The starting design is a nanobody of 125 residues directed at an HTH cro/C1-type domain-containing protein from Clostridia. Every structure and binding outcome described here is computed, and none comes from an experiment.

Target sequence: MVDFGEKLKLLRKRSGLSQEQLAQRLGVTKGMVSSYETSMRMPSYPVLLKIAQLFHVSTDVLLGMESDERIDISGLTEKQKALVCDIITQFRESNG

Starting nanobody: QVQLVESGGGVVQTGDSLMLSCTVSGHTLSTLDMGWFRQTPRKQREFVAAISRNGRGAIYGNSVKGRFTVSRDNAKNMVYLRMNSLKPEDTAVYFCAVVDVSLRGDTIIISPFYWGQGTQVTVSS

Backbone model:
């Protein structure tokens, strides 16, 4: 399951917002945003709703309930899994 | 605000090919990983394909592997889905989506964040 903090960080970066700018938009401290993004703390219900509204996503998207697709690769050979890892790297290349 | 508009759907026969297009506006397409999903008459949303922002990585759902090809033209702000050897089971509303793709343990996780209104594809027997 994709971590809420990772989703929040992705949405923030795609919107071109710093942690401070996001904190200002949400009415929380920069430290609280950092704690959300590192999964040290979950936001309160009101803050979760503000995040959903700010980024125009549903809370289901943020929590990964029904919207996420999960593909099990445990049955693949080690060679096939290595190829999958190479492919996934392409989706992570520009993140850092 | 990112906006996604799908087009190219229609009614086709079993065995036909069809190409869907997705026009992306309100954001720079080259910064976005993109995907295709479909919603069948059973109302179950199914993953179809995903393509990395640089176009080098692609992932396909098992039901479409070998028949469908996802591609992108970042200069034109377009994402495409070429569908070959269509079957009645491919009948669905097809959605273009902005996605995140990750691997956790032995599980690929594909998370759609934004999608359009969809385009209907109907494959007759």
């Amino acid at each position: 399951m994709v971590d809420f903090g990772e989703k929040l960080k992705l949405l923030r970066k795609r919107s071109g917002l710093s942690q401070e700018q996001l904190a200002q938009r949400l009415g929380v401290t920069k430290g609280m945003v950092s704690s959300y993004e590192t999964s040290m703390r979950m936001p309160s219900y009101p803050v979760l709703l503000k995040i959903a509204q700010l980024f125009h996503v549903s809370t289901d998207v943020l929590l990964g309930m029904e919207s996420d697709e999960r593909i099990d690769i445990s049955g693949l050979t080690e060679k096939q899994k290595a190829l999958v890892c190479d492919i996934i790297t392409q989706f992570r290349e520009s993140n850092g | 605000q990112v906006q996604l508009v799908e087009s190219g759907g229609g009614v086709v026969q079993t065995g036909d090919s069809l190409m869907l297009s997705c026009t992306v506006s309100g954001h720079t397409l080259s910064t976005l990983d993109m995907g295709w999903f479909r919603q069948t008459p059973r109302k179950q949303r199914e993953f179809v394909a995903a393509i990395s922002r640089n176009g080098r990585g692609a992932i396909y759902g098992n039901s479409v592997k070998g028949r469908f090809t996802v591609s992108r033209d970042n200069a034109k702000n377009m994402v495409y889905l070429r569908m070959n050897s269509l079957k009645p089971e491919d009948t669905a509303v097809y959605f273009c989506a902005v996605v995140d793709v990750s691997l956790r343990g032995d599980t690929i996780i594909i998370s759609p964040f934004y999608w359009g209104q969809g385009t209907q594809v109907t494959v007759s027997s």

Residues are numbered sequentially along each chain, without an antibody numbering scheme. The nanobody's CDR3 loop makes most of the contacts. Its residues 106 to 110 pair, backbone to backbone, with target Glu69, Ile71 and Ile73, while its Phe113 and Tyr114 rest against a helical surface around target Leu11. CDR2 gathers around target Gln90 and Phe91, and CDR1 reaches target Arg14. Each candidate is built from the working design, the best so far, and compared with it. Mutated positions always belong to the nanobody.

The first candidate has serine in place of Asp106, tyrosine in place of Ile108 and glycine in place of Phe113. With these mutations, predicted binding suffers greatly. Asp106 had formed a salt bridge with target Lys81, Ile108 had touched target Ile73, Val84 and Ile88, and Phe113 had covered target Lys7, Leu10, Leu11 and Val61. No reliable pose emerges, so the damage cannot be apportioned.

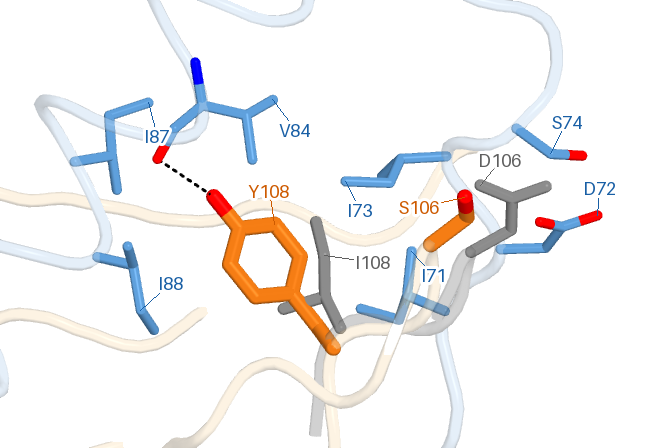
Tyrosine for Ile108 and serine for Asp106 near target Ile73 and Val84, with old side chains gray, new ones orange and target residues blue. These views use one predicted model apiece and draw its polar contacts as dashes; the discussion ignores those that don't recur across predictions.

Next come serine in place of Ile59, isoleucine in place of Arg104 and leucine in place of Tyr114. This variant is predicted to be a much weaker binder. The original residues supplied, respectively, packing on target Phe91, a salt bridge to target Glu6 and contact with target Leu11 and Val57. Any of these may matter, but the model cannot place the variant with confidence.

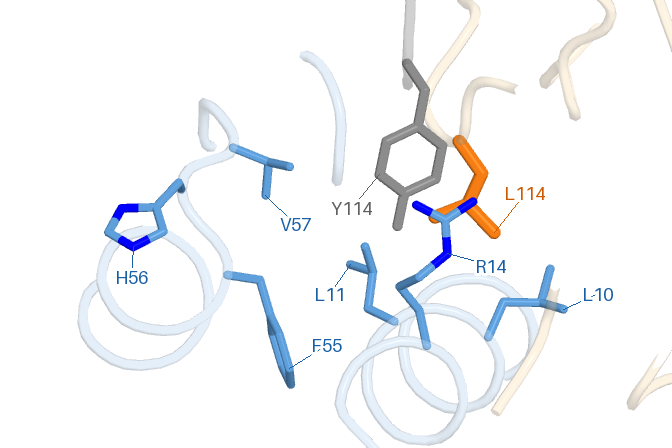
Leucine for Tyr114, with target Leu11, Phe55 and Val57.

Tyrosine in place of Phe113 decreases the nanobody's predicted affinity. The new ring keeps no consistent contact with the target, and neighboring Tyr114 and Trp115 lose their packing on target Val57 and Val61, respectively. The added hydroxyl is probably hard to accommodate on the largely nonpolar patch that phenylalanine occupies.

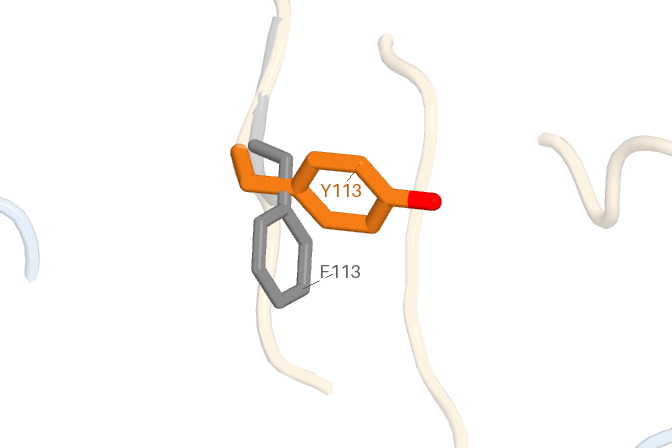
Tyrosine for Phe113, with the old binder overlaid on the new pose and no target residue near enough to draw.

Another candidate combines isoleucine in place of Gly57, phenylalanine in place of Val101 and serine in place of Arg104. The modelled complex weakens sharply, and its arrangement becomes uncertain. Gly57 and Val101 both lay by target Phe91, so larger side chains could crowd it, while serine cannot keep arginine's salt bridge to target Glu6.

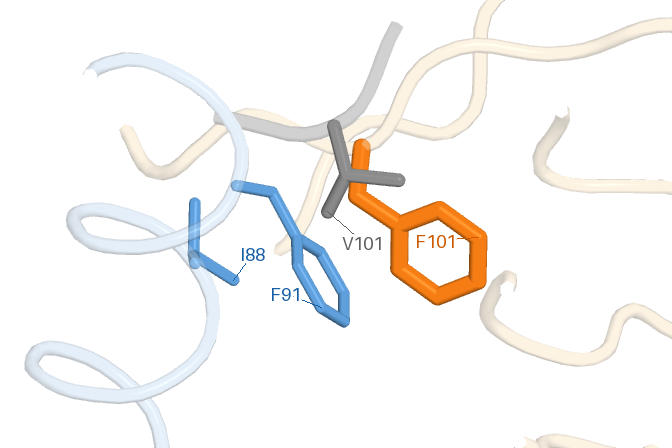
Phenylalanine for Val101, with target Ile88 and Phe91.

Arginine in place of Ser102, asparagine in place of Asp106 and leucine in place of Pro112 are together classed as affinity-enhancing in the prediction. Arg102 keeps serine's contact with target Arg92 and adds salt bridges to target Asp3 and Glu6. Asn106 retains the backbone pairing and meets target Lys81 with a hydrogen bond instead of a salt bridge, while Leu112 only brushes the target. The new charge pairs are a plausible cause, though not an isolated one. All three mutations enter the working design.

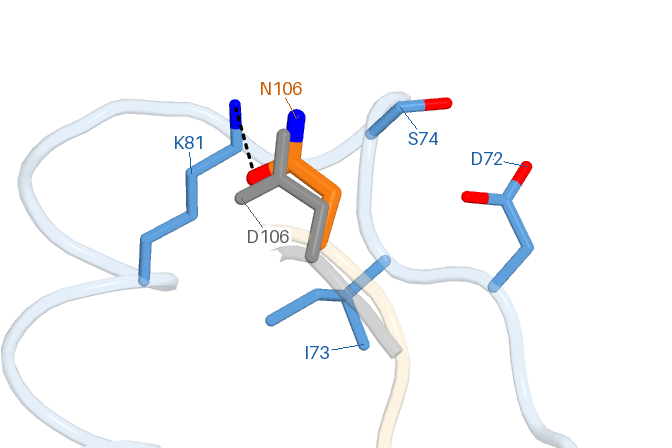
Asparagine for Asp106, with target Ile73, Ser74 and Lys81.

Threonine in place of Val101 appears, in the model, to impair binding severely. It still touches target Phe91, but the backbone hydrogen bond to target Arg92 disappears. Threonine has nearly the shape of valine, which suggests that a hydroxyl is unwelcome beside this aromatic ring.

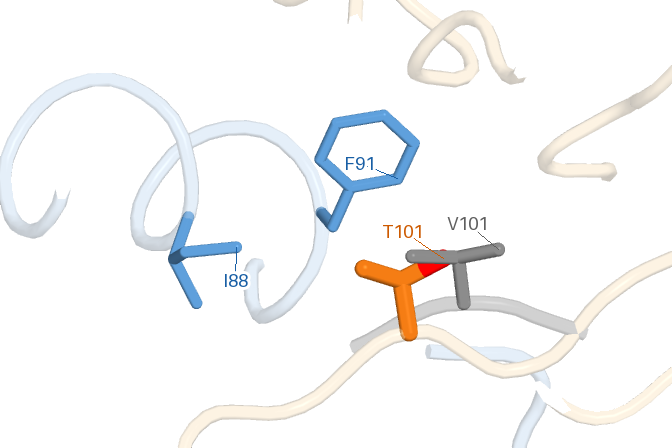
Threonine for Val101, with target Ile88 and Phe91.

With glutamate in place of Arg104, aspartate in place of Asn106 and proline in place of Leu112, predicted binding suffers badly. Asp106 regains its salt bridge to target Lys81, and Pro112 makes little contact. Glu104, however, loses the bridge to target Glu6, and Arg102 loses its own to target Asp3. Since the other two mutations restore starting residues, repulsion between Glu104 and this acidic patch is the likeliest explanation.

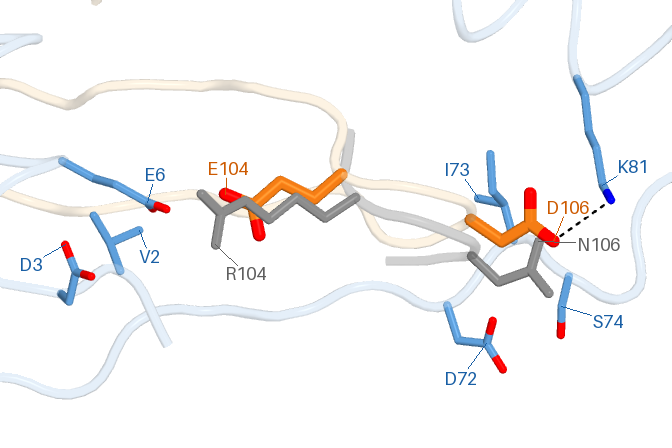
Aspartate for Asn106 and glutamate for Arg104, with target Asp3, Glu6 and Lys81.

The variant with serine in place of Ala50 is expected to bind about as well as the working design. Both small side chains sit against target Phe91, so this position seems to have room for a hydroxyl. Alanine stays.

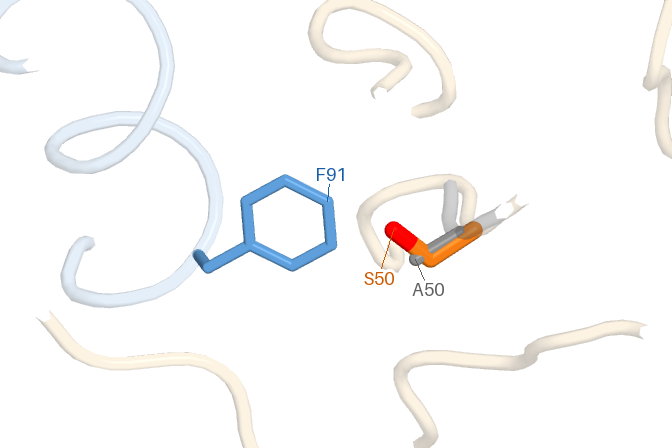
Serine for Ala50, with target Phe91.

Tryptophan in place of Asp100 increases computed affinity. Aspartate had touched target Leu10 and formed a salt bridge with target Arg92. The indole gives up that bridge but spreads across target Asp3, Glu6, Lys7 and Leu10, and the nanobody's Ser111 gains a hydrogen bond to target Lys7. Covering more of the helix and removing a negative charge near its acidic residues probably both help. Trp100 joins the working design.

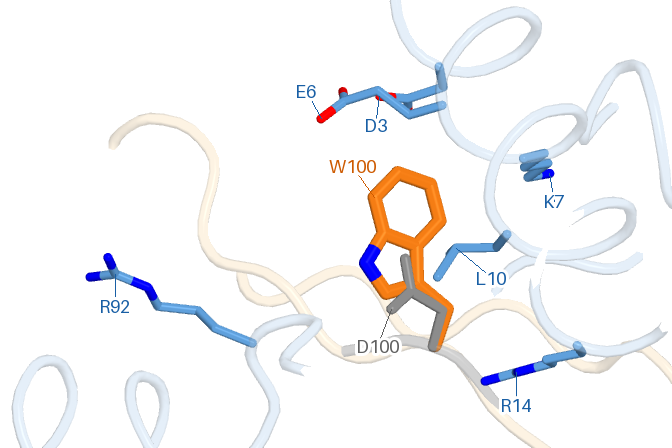
Tryptophan for Asp100, with target Asp3, Glu6, Lys7 and Leu10.

With valine in place of Ile51, the modelled complex holds about as before. Either residue only grazes target Phe91, so one carbon fewer changes little. The mutation is not adopted here.

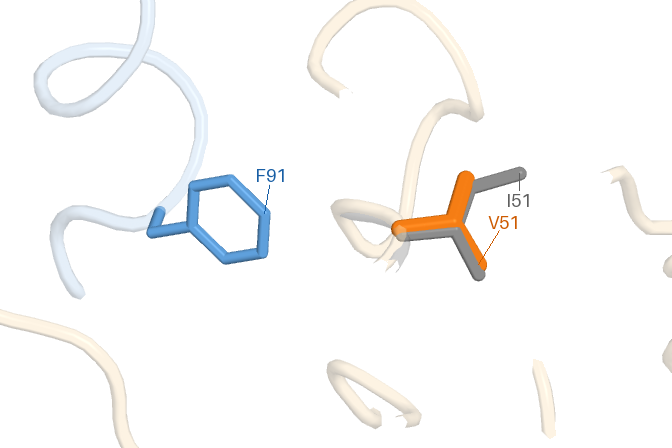
Valine for Ile51, with target Phe91.

Valine in place of Ile51 returns, now with tyrosine in place of Asn54 and isoleucine in place of Thr107. The combination is predicted to be affinity-neutral. Val51 remains peripheral, Tyr54 loses asparagine's hydrogen bond to target Gln90, and Ile107 adds target Asp72 to the existing contact with target Arg70. These effects may cancel, or each may be small. The working design is unchanged.

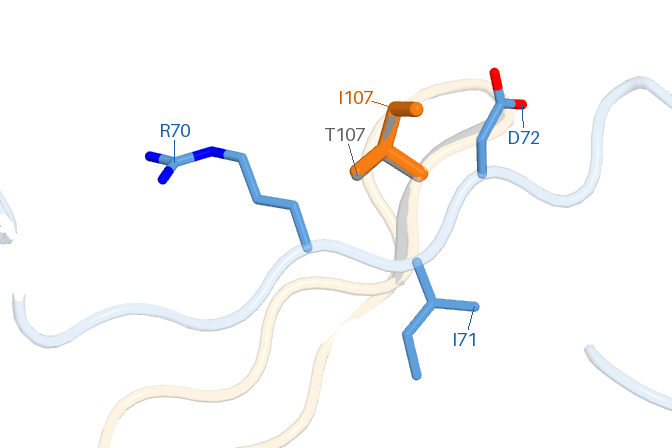
Isoleucine for Thr107, with target Arg70, Ile71 and Asp72.

Phenylalanine in place of Tyr114 appears to impair binding in the prediction. The ring still lies against target Leu11 and Val57, but without its hydroxyl it cannot hydrogen-bond to the backbone of target Phe55. That bond is the only contact lost, so it probably accounts for tyrosine's advantage.

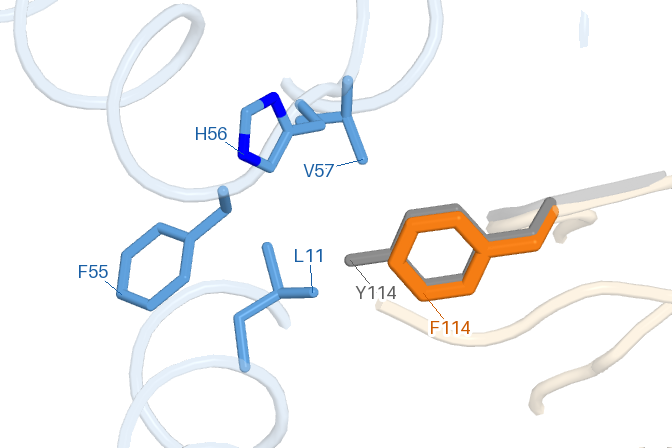
Phenylalanine for Tyr114, with target Leu11, Phe55 and Val57.

When valine stands in place of Ile109, leucine in place of Ile110 and aspartate in place of Leu112, predicted binding falls steeply. Ile109 had touched target Asp68, and Ile110 had paired with the backbone of target Glu69. The mutations might disturb this pairing or bring a negative charge too near the acidic stretch, but there is no trustworthy pose to distinguish these possibilities.

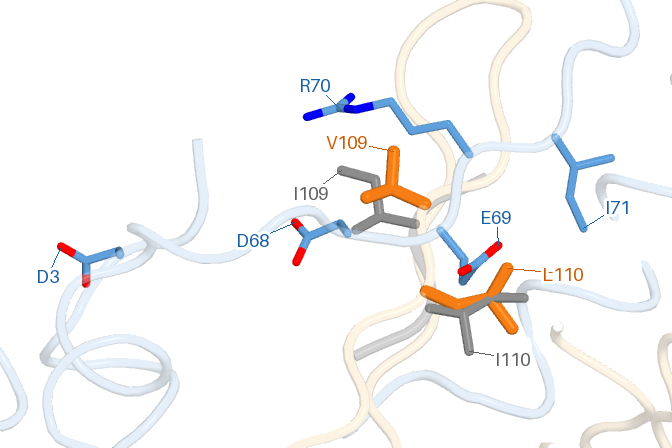
Leucine for Ile110 and valine for Ile109, with target Asp68, Glu69 and Arg70.

A candidate with serine in place of Leu32, alanine in place of Asp33 and valine in place of Ile51 is a stronger predicted binder. Ser32 hydrogen-bonds to target Arg14, where leucine only packed. Ala33 keeps the contact with target Phe91 without holding a charge against the ring. Val51 still scarcely reaches the target and was neutral alone, so the gain probably comes from one or both CDR1 mutations, despite lost CDR2 contacts with target Gln90. All three are carried forward.

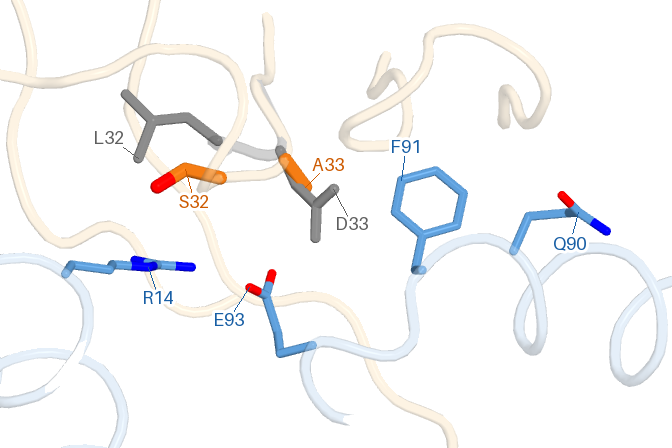
Alanine for Asp33 and serine for Leu32, with target Arg14 and Phe91.

Methionine in place of Val99 decreases predicted affinity. The backbone hydrogen bond to target Arg14 survives, while contacts elsewhere are both gained and lost. They offer no clear explanation.

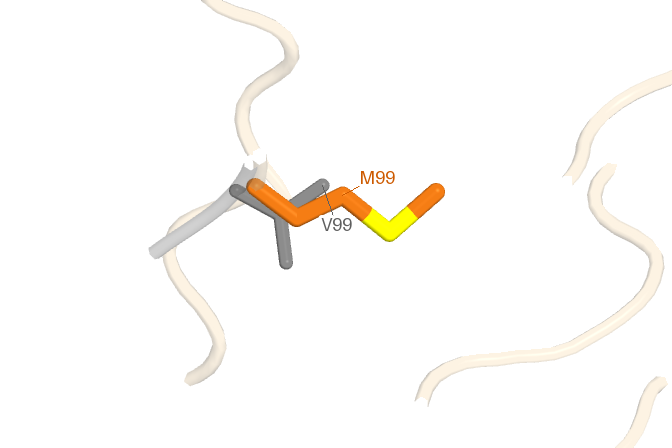
Methionine for Val99, with no target residue near enough to draw.

Owing to tyrosine in place of Ser111, the modelled complex weakens greatly. Serine had hydrogen-bonded to target Lys7 and Asp68. Tyrosine instead bonds to target Asp60 and leans on target Leu63 and Asp68, and the nanobody shifts, drawing CDR1 away from target Arg14. The ring is probably too large for serine's site.

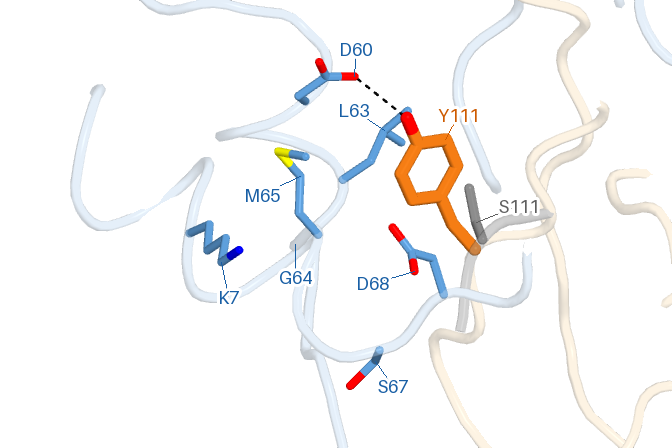
Tyrosine for Ser111, with target Lys7, Asp60, Leu63 and Asp68.

Tyrosine in place of Ser52, alanine in place of Ser111 and valine in place of Tyr114 are jointly predicted to be strongly affinity-reducing. Ser52 had fitted against target Gln90 and Phe91, where a ring may not, and the other two mutations remove hydrogen-bonding hydroxyls. Without a dependable pose, their separate effects remain unknown.

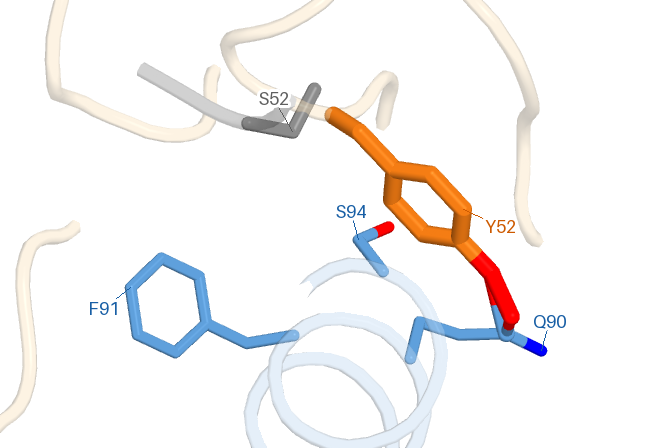
Tyrosine for Ser52, with target Gln90, Phe91 and Ser94.

Tyrosine in place of Thr31 appears to impair modelled binding greatly. Threonine lay only lightly against target Arg14 and Glu93, and tyrosine finds no lasting contact. Yet the nanobody's Ser32 and Val99 both lose their hydrogen bonds to target Arg14, and Phe113 leaves target Leu11. Bulk at this edge may unsettle the neighboring interface.

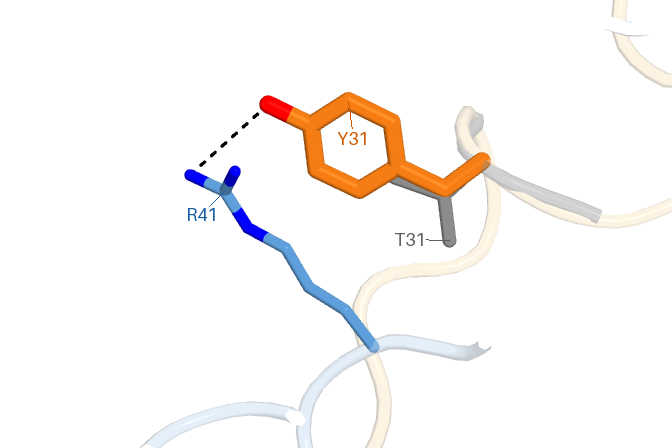
Tyrosine for Thr31, with the old binder overlaid on the new pose and target Arg41 drawn.

With aspartate in place of Asn106, predicted binding is essentially unaffected. The salt bridge to target Lys81 returns, and both residues pair with the backbone of target Ile73 and touch target Ser74. The charge pair seems to add little, perhaps because water competes for it. Asparagine stays.

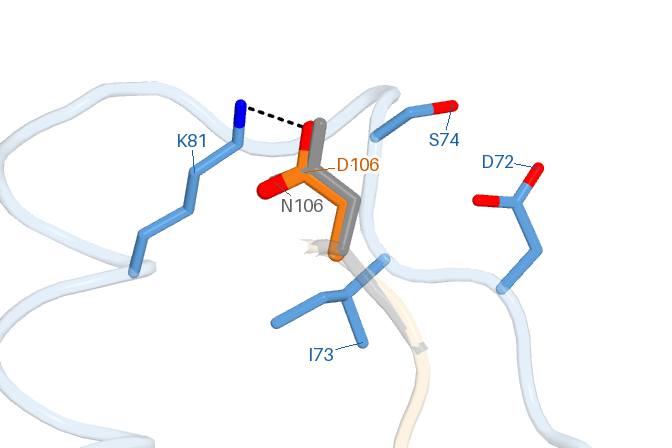
Aspartate for Asn106, with target Ile73, Ser74 and Lys81.

The best design overall is therefore the working design with Ser32, Ala33, Val51, Trp100, Arg102, Asn106 and Leu112. It is predicted to bind far better than the starting nanobody, and its interface is modelled with confidence.

Final nanobody: QVQLVESGGGVVQTGDSLMLSCTVSGHTLSTSAMGWFRQTPRKQREFVAAVSRNGRGAIYGNSVKGRFTVSRDNAKNMVYLRMNSLKPEDTAVYFCAVVWVRLRGNTIIISLFYWGQGTQVTVSS

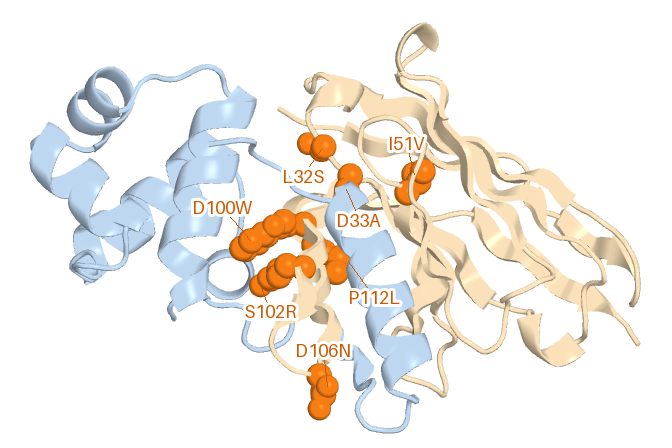
The whole final complex, with the target pale blue, the nanobody pale orange and side chains that differ from the start as orange spheres.

Against this target, the predictions favor a CDR3 that pairs with the backbone from target Glu69 to Ile73 and covers the nearby helices with large side chains. Nanobody position 100 is better filled by tryptophan than aspartate, position 113 prefers phenylalanine on the nonpolar patch at target Leu11 and Val61, and position 114 prefers tyrosine, whose hydroxyl reaches the backbone of target Phe55. Valine suits position 99, as it does position 101 beside target Phe91, and small, polar serine suits position 111. Arginines at 102 and 104 near target Asp3, serine at 32 facing target Arg14 and alanine at 33 against target Phe91 are also favored, although that evidence comes from combined mutations.

The conservative changes tried at nanobody positions 50, 51 and 106 make little predicted difference. The predictions argue against adding a hydroxyl at 101 or 113, removing the one at 114, placing a bulky ring at 31 or 111 and, less certainly, putting a negative charge at 104, beside the target's acidic patch.